Q: The target is a retrotransposon protein from Striga: MRIEVKNGKSIRIWDKHWIPDFVGQEVQLLPGVERGIHWVSDLLQGDGRGWDEDKVRATFTTEFCNSVLSIKSLKPDQEDFWIWSLDRKGSLKPIDIVIKLKG

The starting nanobody, numbered sequentially along its chain, is: EVQLVESGGGLVQPGGSLRLSCAASGGTISRSFMGWFRQAPGKEREFVAAILVSRGSTAYADSVKGRFTISADNSKNTAYLQMNSLKPEDTAVYYCAKKDRDSDDDWGQGTLVTVSS

The two are predicted to dock like this:
Amino acid sequence: MRIEVKNGKSIRIWDKHWIPDFVGQEVQLLPGVERGIHWVSDLLQGDGRGWDEDKVRATFTTEFCNSVLSIKSLKPDQEDFWIWSLDRKGSLKPIDIVIKLKG
Amino acid sequence: EVQLVESGGGLVQPGGSLRLSCAASGGTISRSFMGWFRQAPGKEREFVAAILVSRGSTAYADSVKGRFTISADNSKNTAYLQMNSLKPEDTAVYYCAKKDRDSDDDWGQGTLVTVSS
Repeated sequence: MRIEVKNGKSIRIWDKHWIPDFVGQEVQLLPGVERGIHWVSDLLQGDGRGWDEDKVRATFTTEFCNSVLSIKSLKPDQEDFWIWSLDRKGSLKPIDIVIKLKG
Repeated sequence: EVQLVESGGGLVQPGGSLRLSCAASGGTISRSFMGWFRQAPGKEREFVAAILVSRGSTAYADSVKGRFTISADNSKNTAYLQMNSLKPEDTAVYYCAKKDRDSDDDWGQGTLVTVSS
């Protein structure tokens, strides 16, 4: 399972499921980041349509930064959601089930 | 080991209602996604509904929106599917699934729902 980032308001920066190349792995944060950055939305530009690259590079180690900055799914008017990917017997394509993080 | 047991299937007339239950043992549902899937004869298994139990967030297939409601009861370690306004095309074997974030899916054996006049 993974999280698809939209507005970033429902995802902790240390959540194991939102950084594409590192799903299920511990997120490696740089020292000092805990003082003001808790949510993925804290890493966004003011309009929520792009990453604040300086904040991202101050938050994560290099490999994690590269993966974070590659995320292009940002939409400030949409909620973040879980994707539950399933293989169906007799199907050539997996099925993705979208579940919003906010209930 | 996790085991899922579905119940509540049966024969019902069009426009009728049924409530399916999925009782889990060998693991709690409280931090899991719970889902319902169905398979009609000669068709692929299709998604029906899912819930993230910890938050109550739900998702539904378009074909069942407004008619079916998924829910969960942590104290009974059970997920439910309330099926209203049933149609003949809802006839299928209904399967429960449990997903933890980092594990393989667990599946029940299925319960048959037949909607026929």

A: All structures and outcomes here are computed predictions, not experimental measurements.

Q: What does the nanobody mutation pair Leu52→Lys/Arg101→Leu do to binding strength?

A: Predicted strength is about the same, so the starting design remains the parent. These positions lie in CDR2 and CDR3, but neither design docks convincingly, leaving no contacts to compare.

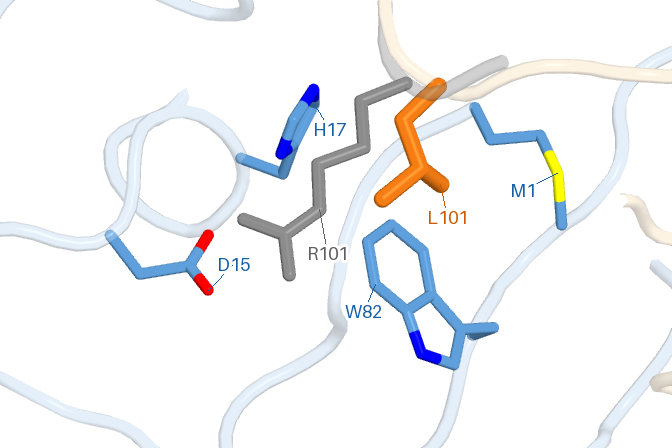
Arg101→Leu near target Met1, His17 and Trp82, with the old side chain gray, the new one orange and target residues blue. The close-ups each come from a single predicted structure, whose polar contacts are dashed; the text counts only contacts that most of the models share.

Q: Does Phe33→Leu bind more tightly or more loosely than the parent?

A: More loosely, by prediction. CDR1 trades an aromatic ring for a smaller side chain, but without a reliable pose the cause is unclear.

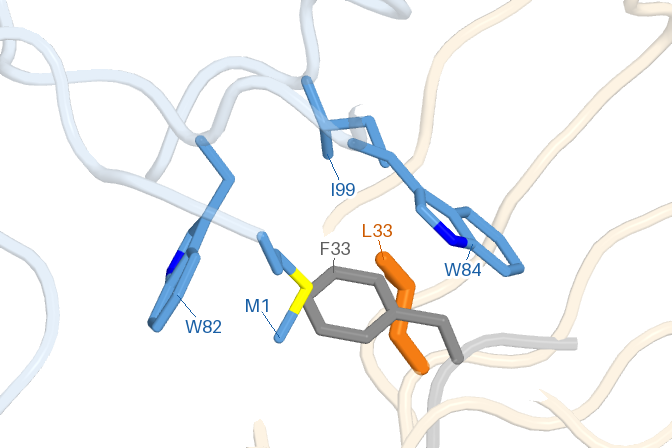
Phe33→Leu beside target Met1, Trp82, Trp84 and Ile99.

Q: Should I prioritize Leu52→Asp?

A: There is no particular reason to; expected binding hardly changes. A negative charge in place of this hydrophobic CDR2 residue leaves the docking just as uncertain.

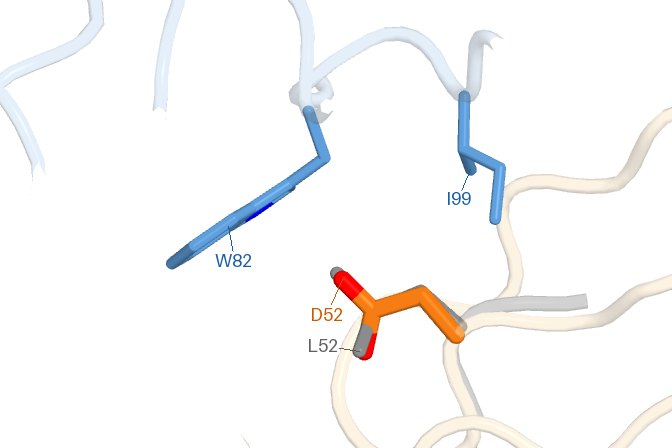
Leu52→Asp near target Trp82 and Ile99.

Q: How does Asp105→Lys affect recognition of the target?

A: Predicted recognition suffers. Reversing the charge may be unfavorable at this CDR3 position, though there are no dependable contacts to show why.

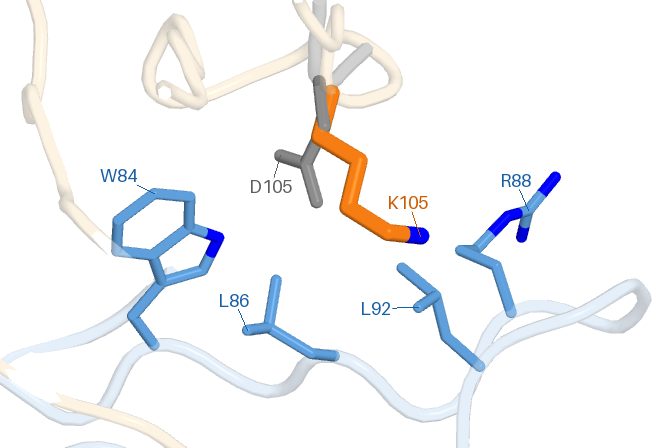
Asp105→Lys near target Trp84, Leu86 and Arg88.

Q: Up, down or flat: binding after Ala50→Ser/Asp105→Asn?

A: Down, as modelled. CDR2 gains a hydroxyl and CDR3 loses a charge. The pose stays unresolved, and neither mutation can be blamed alone.

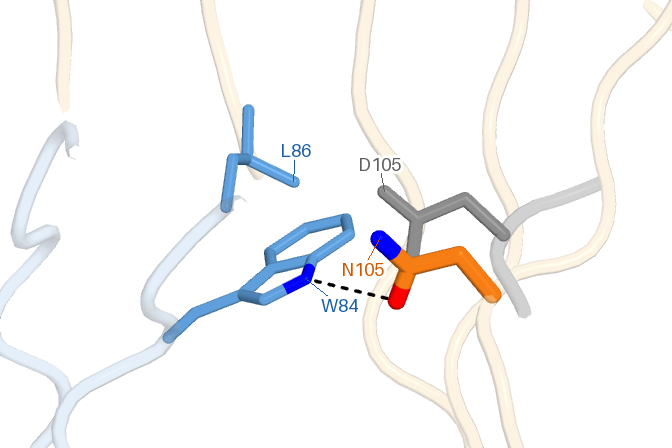
Asp105→Asn, one of the pair, near target Trp84 and Leu86.

Q: What is the impact of Leu52→Met/Arg101→Lys?

A: Predicted binding strengthens, and this mutant becomes the parent. A well-defined pose emerges where there was none. Met52 rests against target Trp82, while Lys101 packs against target His17 and Trp82 and makes a backbone-to-backbone hydrogen bond with target Met1. Flexible methionine may settle well on the tryptophan ring, but the two mutations cannot be credited separately.

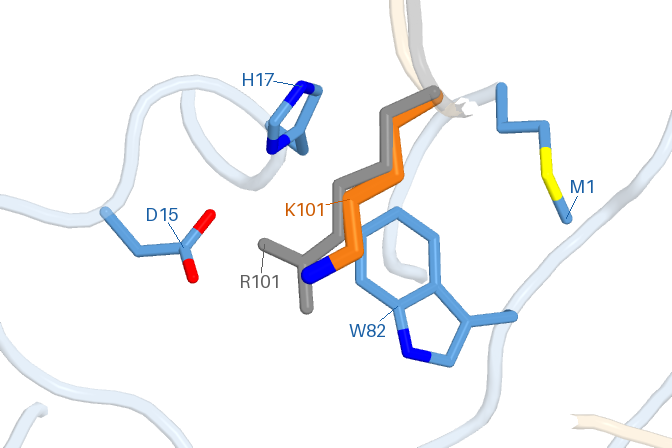
Arg101→Lys, one of the pair, beside target Met1, His17 and Trp82.

Q: Is Phe33→Tyr tighter or looser than this parent?

A: It is predicted to be looser. Phe33 nestles among target Met1, Trp82, Trp84 and Ile99, and with tyrosine the pose becomes unreliable. Since leucine also fared worse earlier, this hydrophobic patch probably suits a full aromatic ring without a polar hydroxyl.

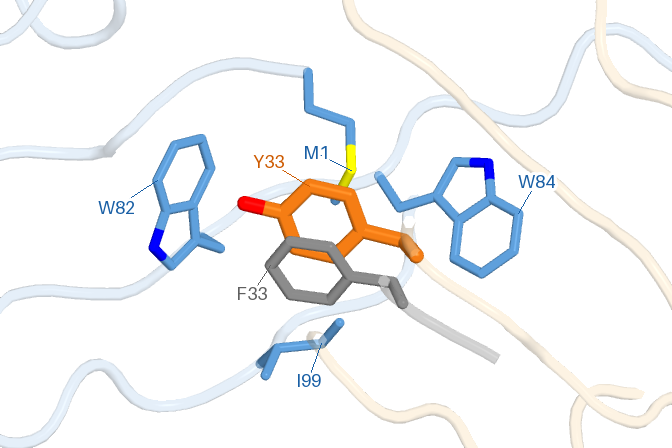
Phe33→Tyr among target Met1, Trp82, Trp84 and Ile99.

Q: Does Gly35→Phe/Ser57→Ile deserve priority?

A: No, expected binding falls. Gly35 in CDR1 only grazes target Trp84, and Ser57 in CDR2 hydrogen-bonds to the backbone of target Lys100, Lys102 and Gly103. The mutant has no clear docking arrangement. Phenylalanine may crowd the tryptophan, and isoleucine lacks serine's hydroxyl; either could be responsible.

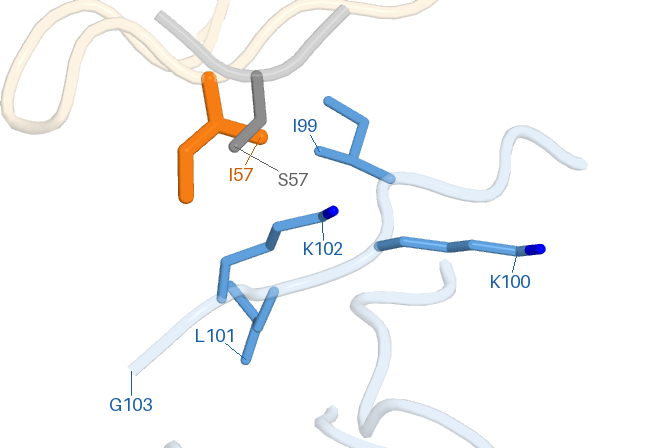
Ser57→Ile, one of the pair, beside target Lys100, Lys102 and Gly103.

Q: What happens to recognition with Lys99→Ile?

A: It worsens in the prediction. The nanobody's Lys99, in CDR3, lies against target Met1 and Trp84, whereas the isoleucine mutant finds no settled pose. Lysine's long, flexible chain may cover that surface in a way that a shorter, branched one cannot.

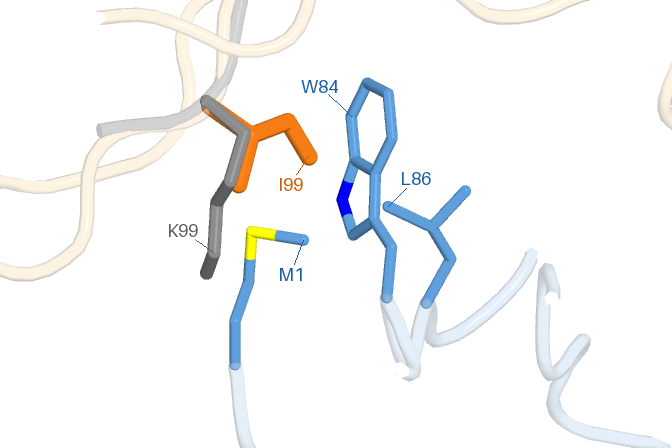
Lys99→Ile laid onto the parent's pose, near target Met1, Trp84 and Leu86.

Q: Which way does binding go with Asp105→Tyr?

A: Down, by prediction. Asp105 both touches and hydrogen-bonds to target Trp84, and tyrosine leaves the docking uncertain. A bulky neutral ring seems a poor substitute for a carboxylate, which readily accepts a hydrogen bond from tryptophan.

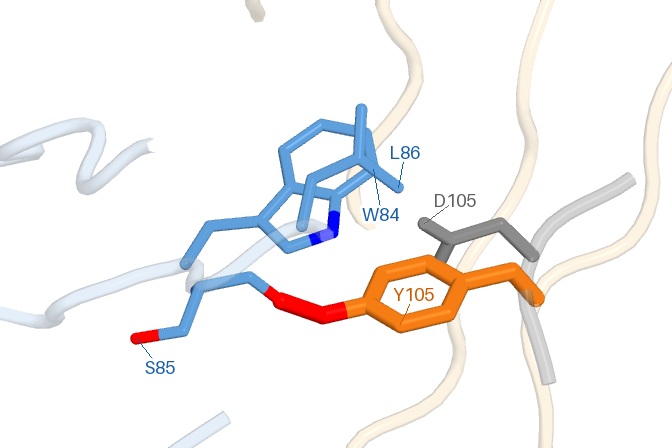
Asp105→Tyr near target Trp84, Ser85 and Leu86.

Q: How does Ala50→Ser/Ala97→Gln change binding strength?

A: Predicted strength drops sharply. Both alanines sit against target Trp84, and Ala50 also meets target Ile99. The mutant loses that defined pose. Larger, polar groups probably fit badly against this hydrophobic surface, although their separate effects are unknown.

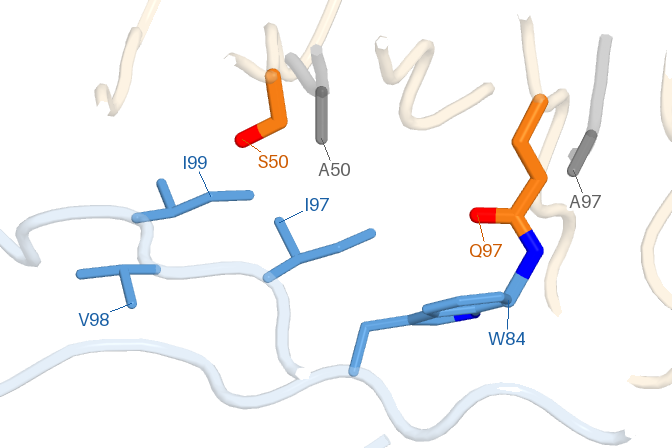
Ala50→Ser/Ala97→Gln near target Trp84, Ile97 and Ile99.

Q: Does Asp102→Phe tighten or loosen the hold?

A: It is expected to loosen it. Asp102 in CDR3 hydrogen-bonds to target His17. Phenylalanine's side chain cannot do that, which may explain why the mutant docks without confidence.

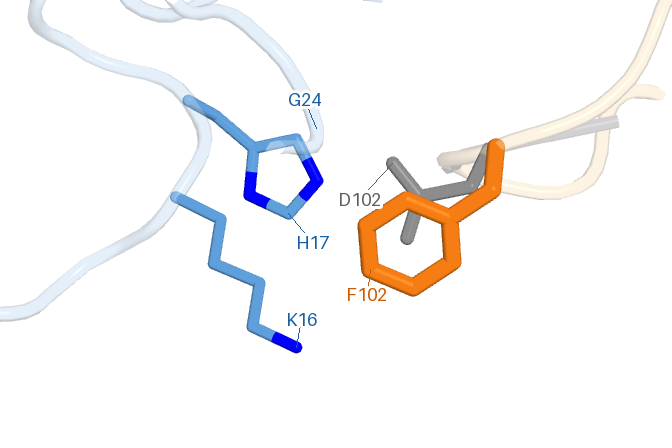
Asp102→Phe near target Lys16, His17 and Gly24.

Q: Should Lys101→Pro be a priority?

A: Yes, predicted binding rises, and this is the new parent. Proline keeps the backbone hydrogen bond with target Met1 and the packing against target His17 and Trp82, and now packs against Met1 too. Its ring may stiffen CDR3 in a useful shape, and a positive charge appears unnecessary here. The gain comes despite a lost hydrogen bond between the backbone of nanobody Arg45 and target Arg88.

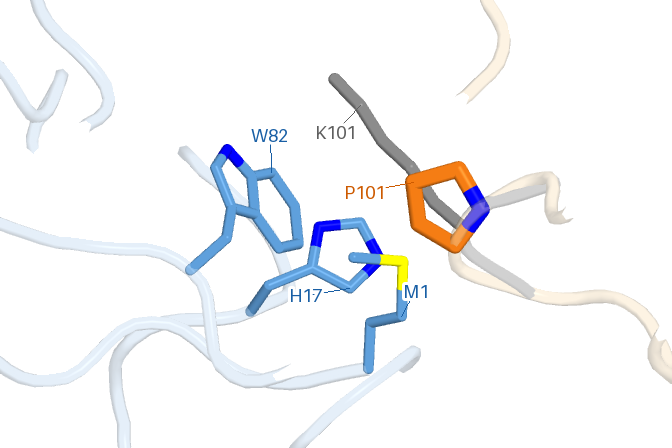
Lys101→Pro beside target Met1, His17 and Trp82.

Q: What is the effect of Ser57→Gln/Asp105→Pro on recognition?

A: Modelled recognition suffers badly. In this parent, Ser57 still bonds to the backbone of target Lys100, Lys102 and Gly103, while Asp105 only brushes target Trp84 and Leu86. No trustworthy pose survives. Glutamine may be too long for serine's role, or proline may distort this part of CDR3.

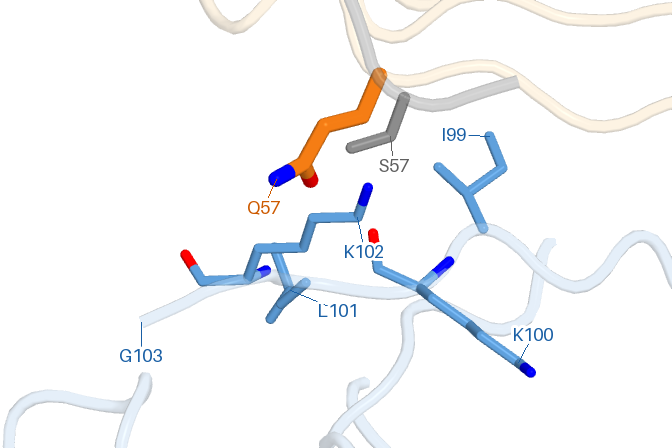
Ser57→Gln, one of the pair, beside target Lys100, Lys102 and Gly103.

Q: Up, down or flat for Gly35→Asn/Ser57→Ile?

A: Far down in the prediction, with no credible pose. Isoleucine again removes the hydroxyl that bonds to the target's backbone, and asparagine adds polar bulk where glycine skims target Trp84. Every mutant replacing Ser57 fares worse, but each carries a second mutation, so its importance remains an inference.

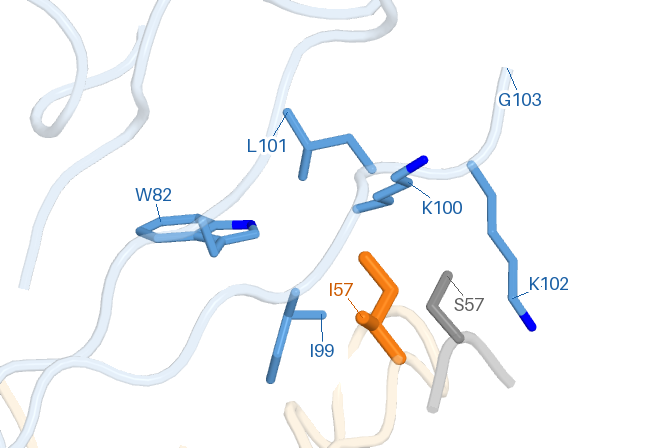
Ser57→Ile, one of the pair, near target Ile99, Lys100, Lys102 and Gly103.

Q: What does Asp105→Glu do to binding strength?

A: Predicted strength increases greatly, and the mutation is kept. Where aspartate makes only glancing contact, glutamate hydrogen-bonds to target Trp84 and packs against both Trp84 and Leu86. The extra methylene probably brings the carboxylate within reach while adding contact surface. That fits the poorer results of mutants with lysine, asparagine, tyrosine or proline here, all of which give up the acid.

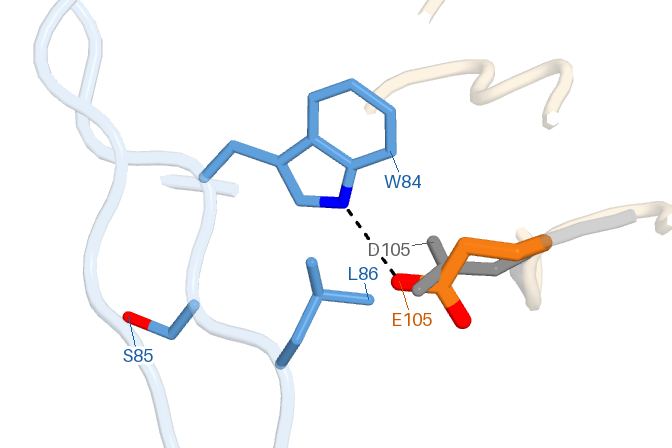
Asp105→Glu beside target Trp84, Ser85 and Leu86.

Q: Which design is best overall?

A: The one carrying Leu52→Met/Arg101→Pro/Asp105→Glu. It has a confidently modelled interface and is predicted to bind far better than the starting design.

Its sequence is: EVQLVESGGGLVQPGGSLRLSCAASGGTISRSFMGWFRQAPGKEREFVAAIMVSRGSTAYADSVKGRFTISADNSKNTAYLQMNSLKPEDTAVYYCAKKDPDSDEDWGQGTLVTVSS

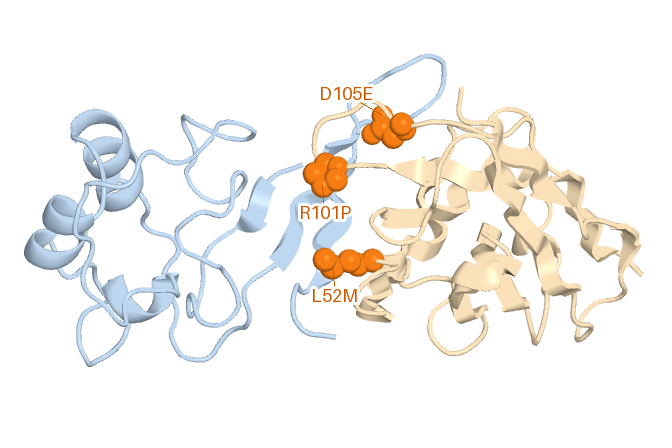
The final complex, with the target pale blue, the nanobody pale orange and side chains that differ from the start as orange spheres.

Q: What does this target want from a binder?

A: The predictions favor close coverage of the hydrophobic strand surface around target Trp82, Trp84 and Ile99. On the nanobody, that means an aromatic Phe33, flexible Met52, long Lys99, compact Pro101 and probably small residues at 35, 50 and 97. Polar anchors complete the fit: Glu105 to target Trp84, Asp102 to target His17, and Ser57 to the backbone of target Lys100 and Gly103.

The framework also contributes in the model, though no mutant tests it. Nanobody Phe37 and Phe47 together cover target Trp84, Leu86, Ile95 and Ile97. Nanobody Glu44 forms a salt bridge with target Arg88, while Gln39 and the Arg45 backbone hydrogen-bond to target Ser91.

The predictions argue against shrinking Phe33 or giving it a hydroxyl, putting a short branched residue at 99, or trading the acids at 102 and 105 for aromatic rings. Less certainly, since the evidence comes from paired mutations, they disfavor replacing Ser57 or adding bulk or polarity to the small residues facing target Trp84.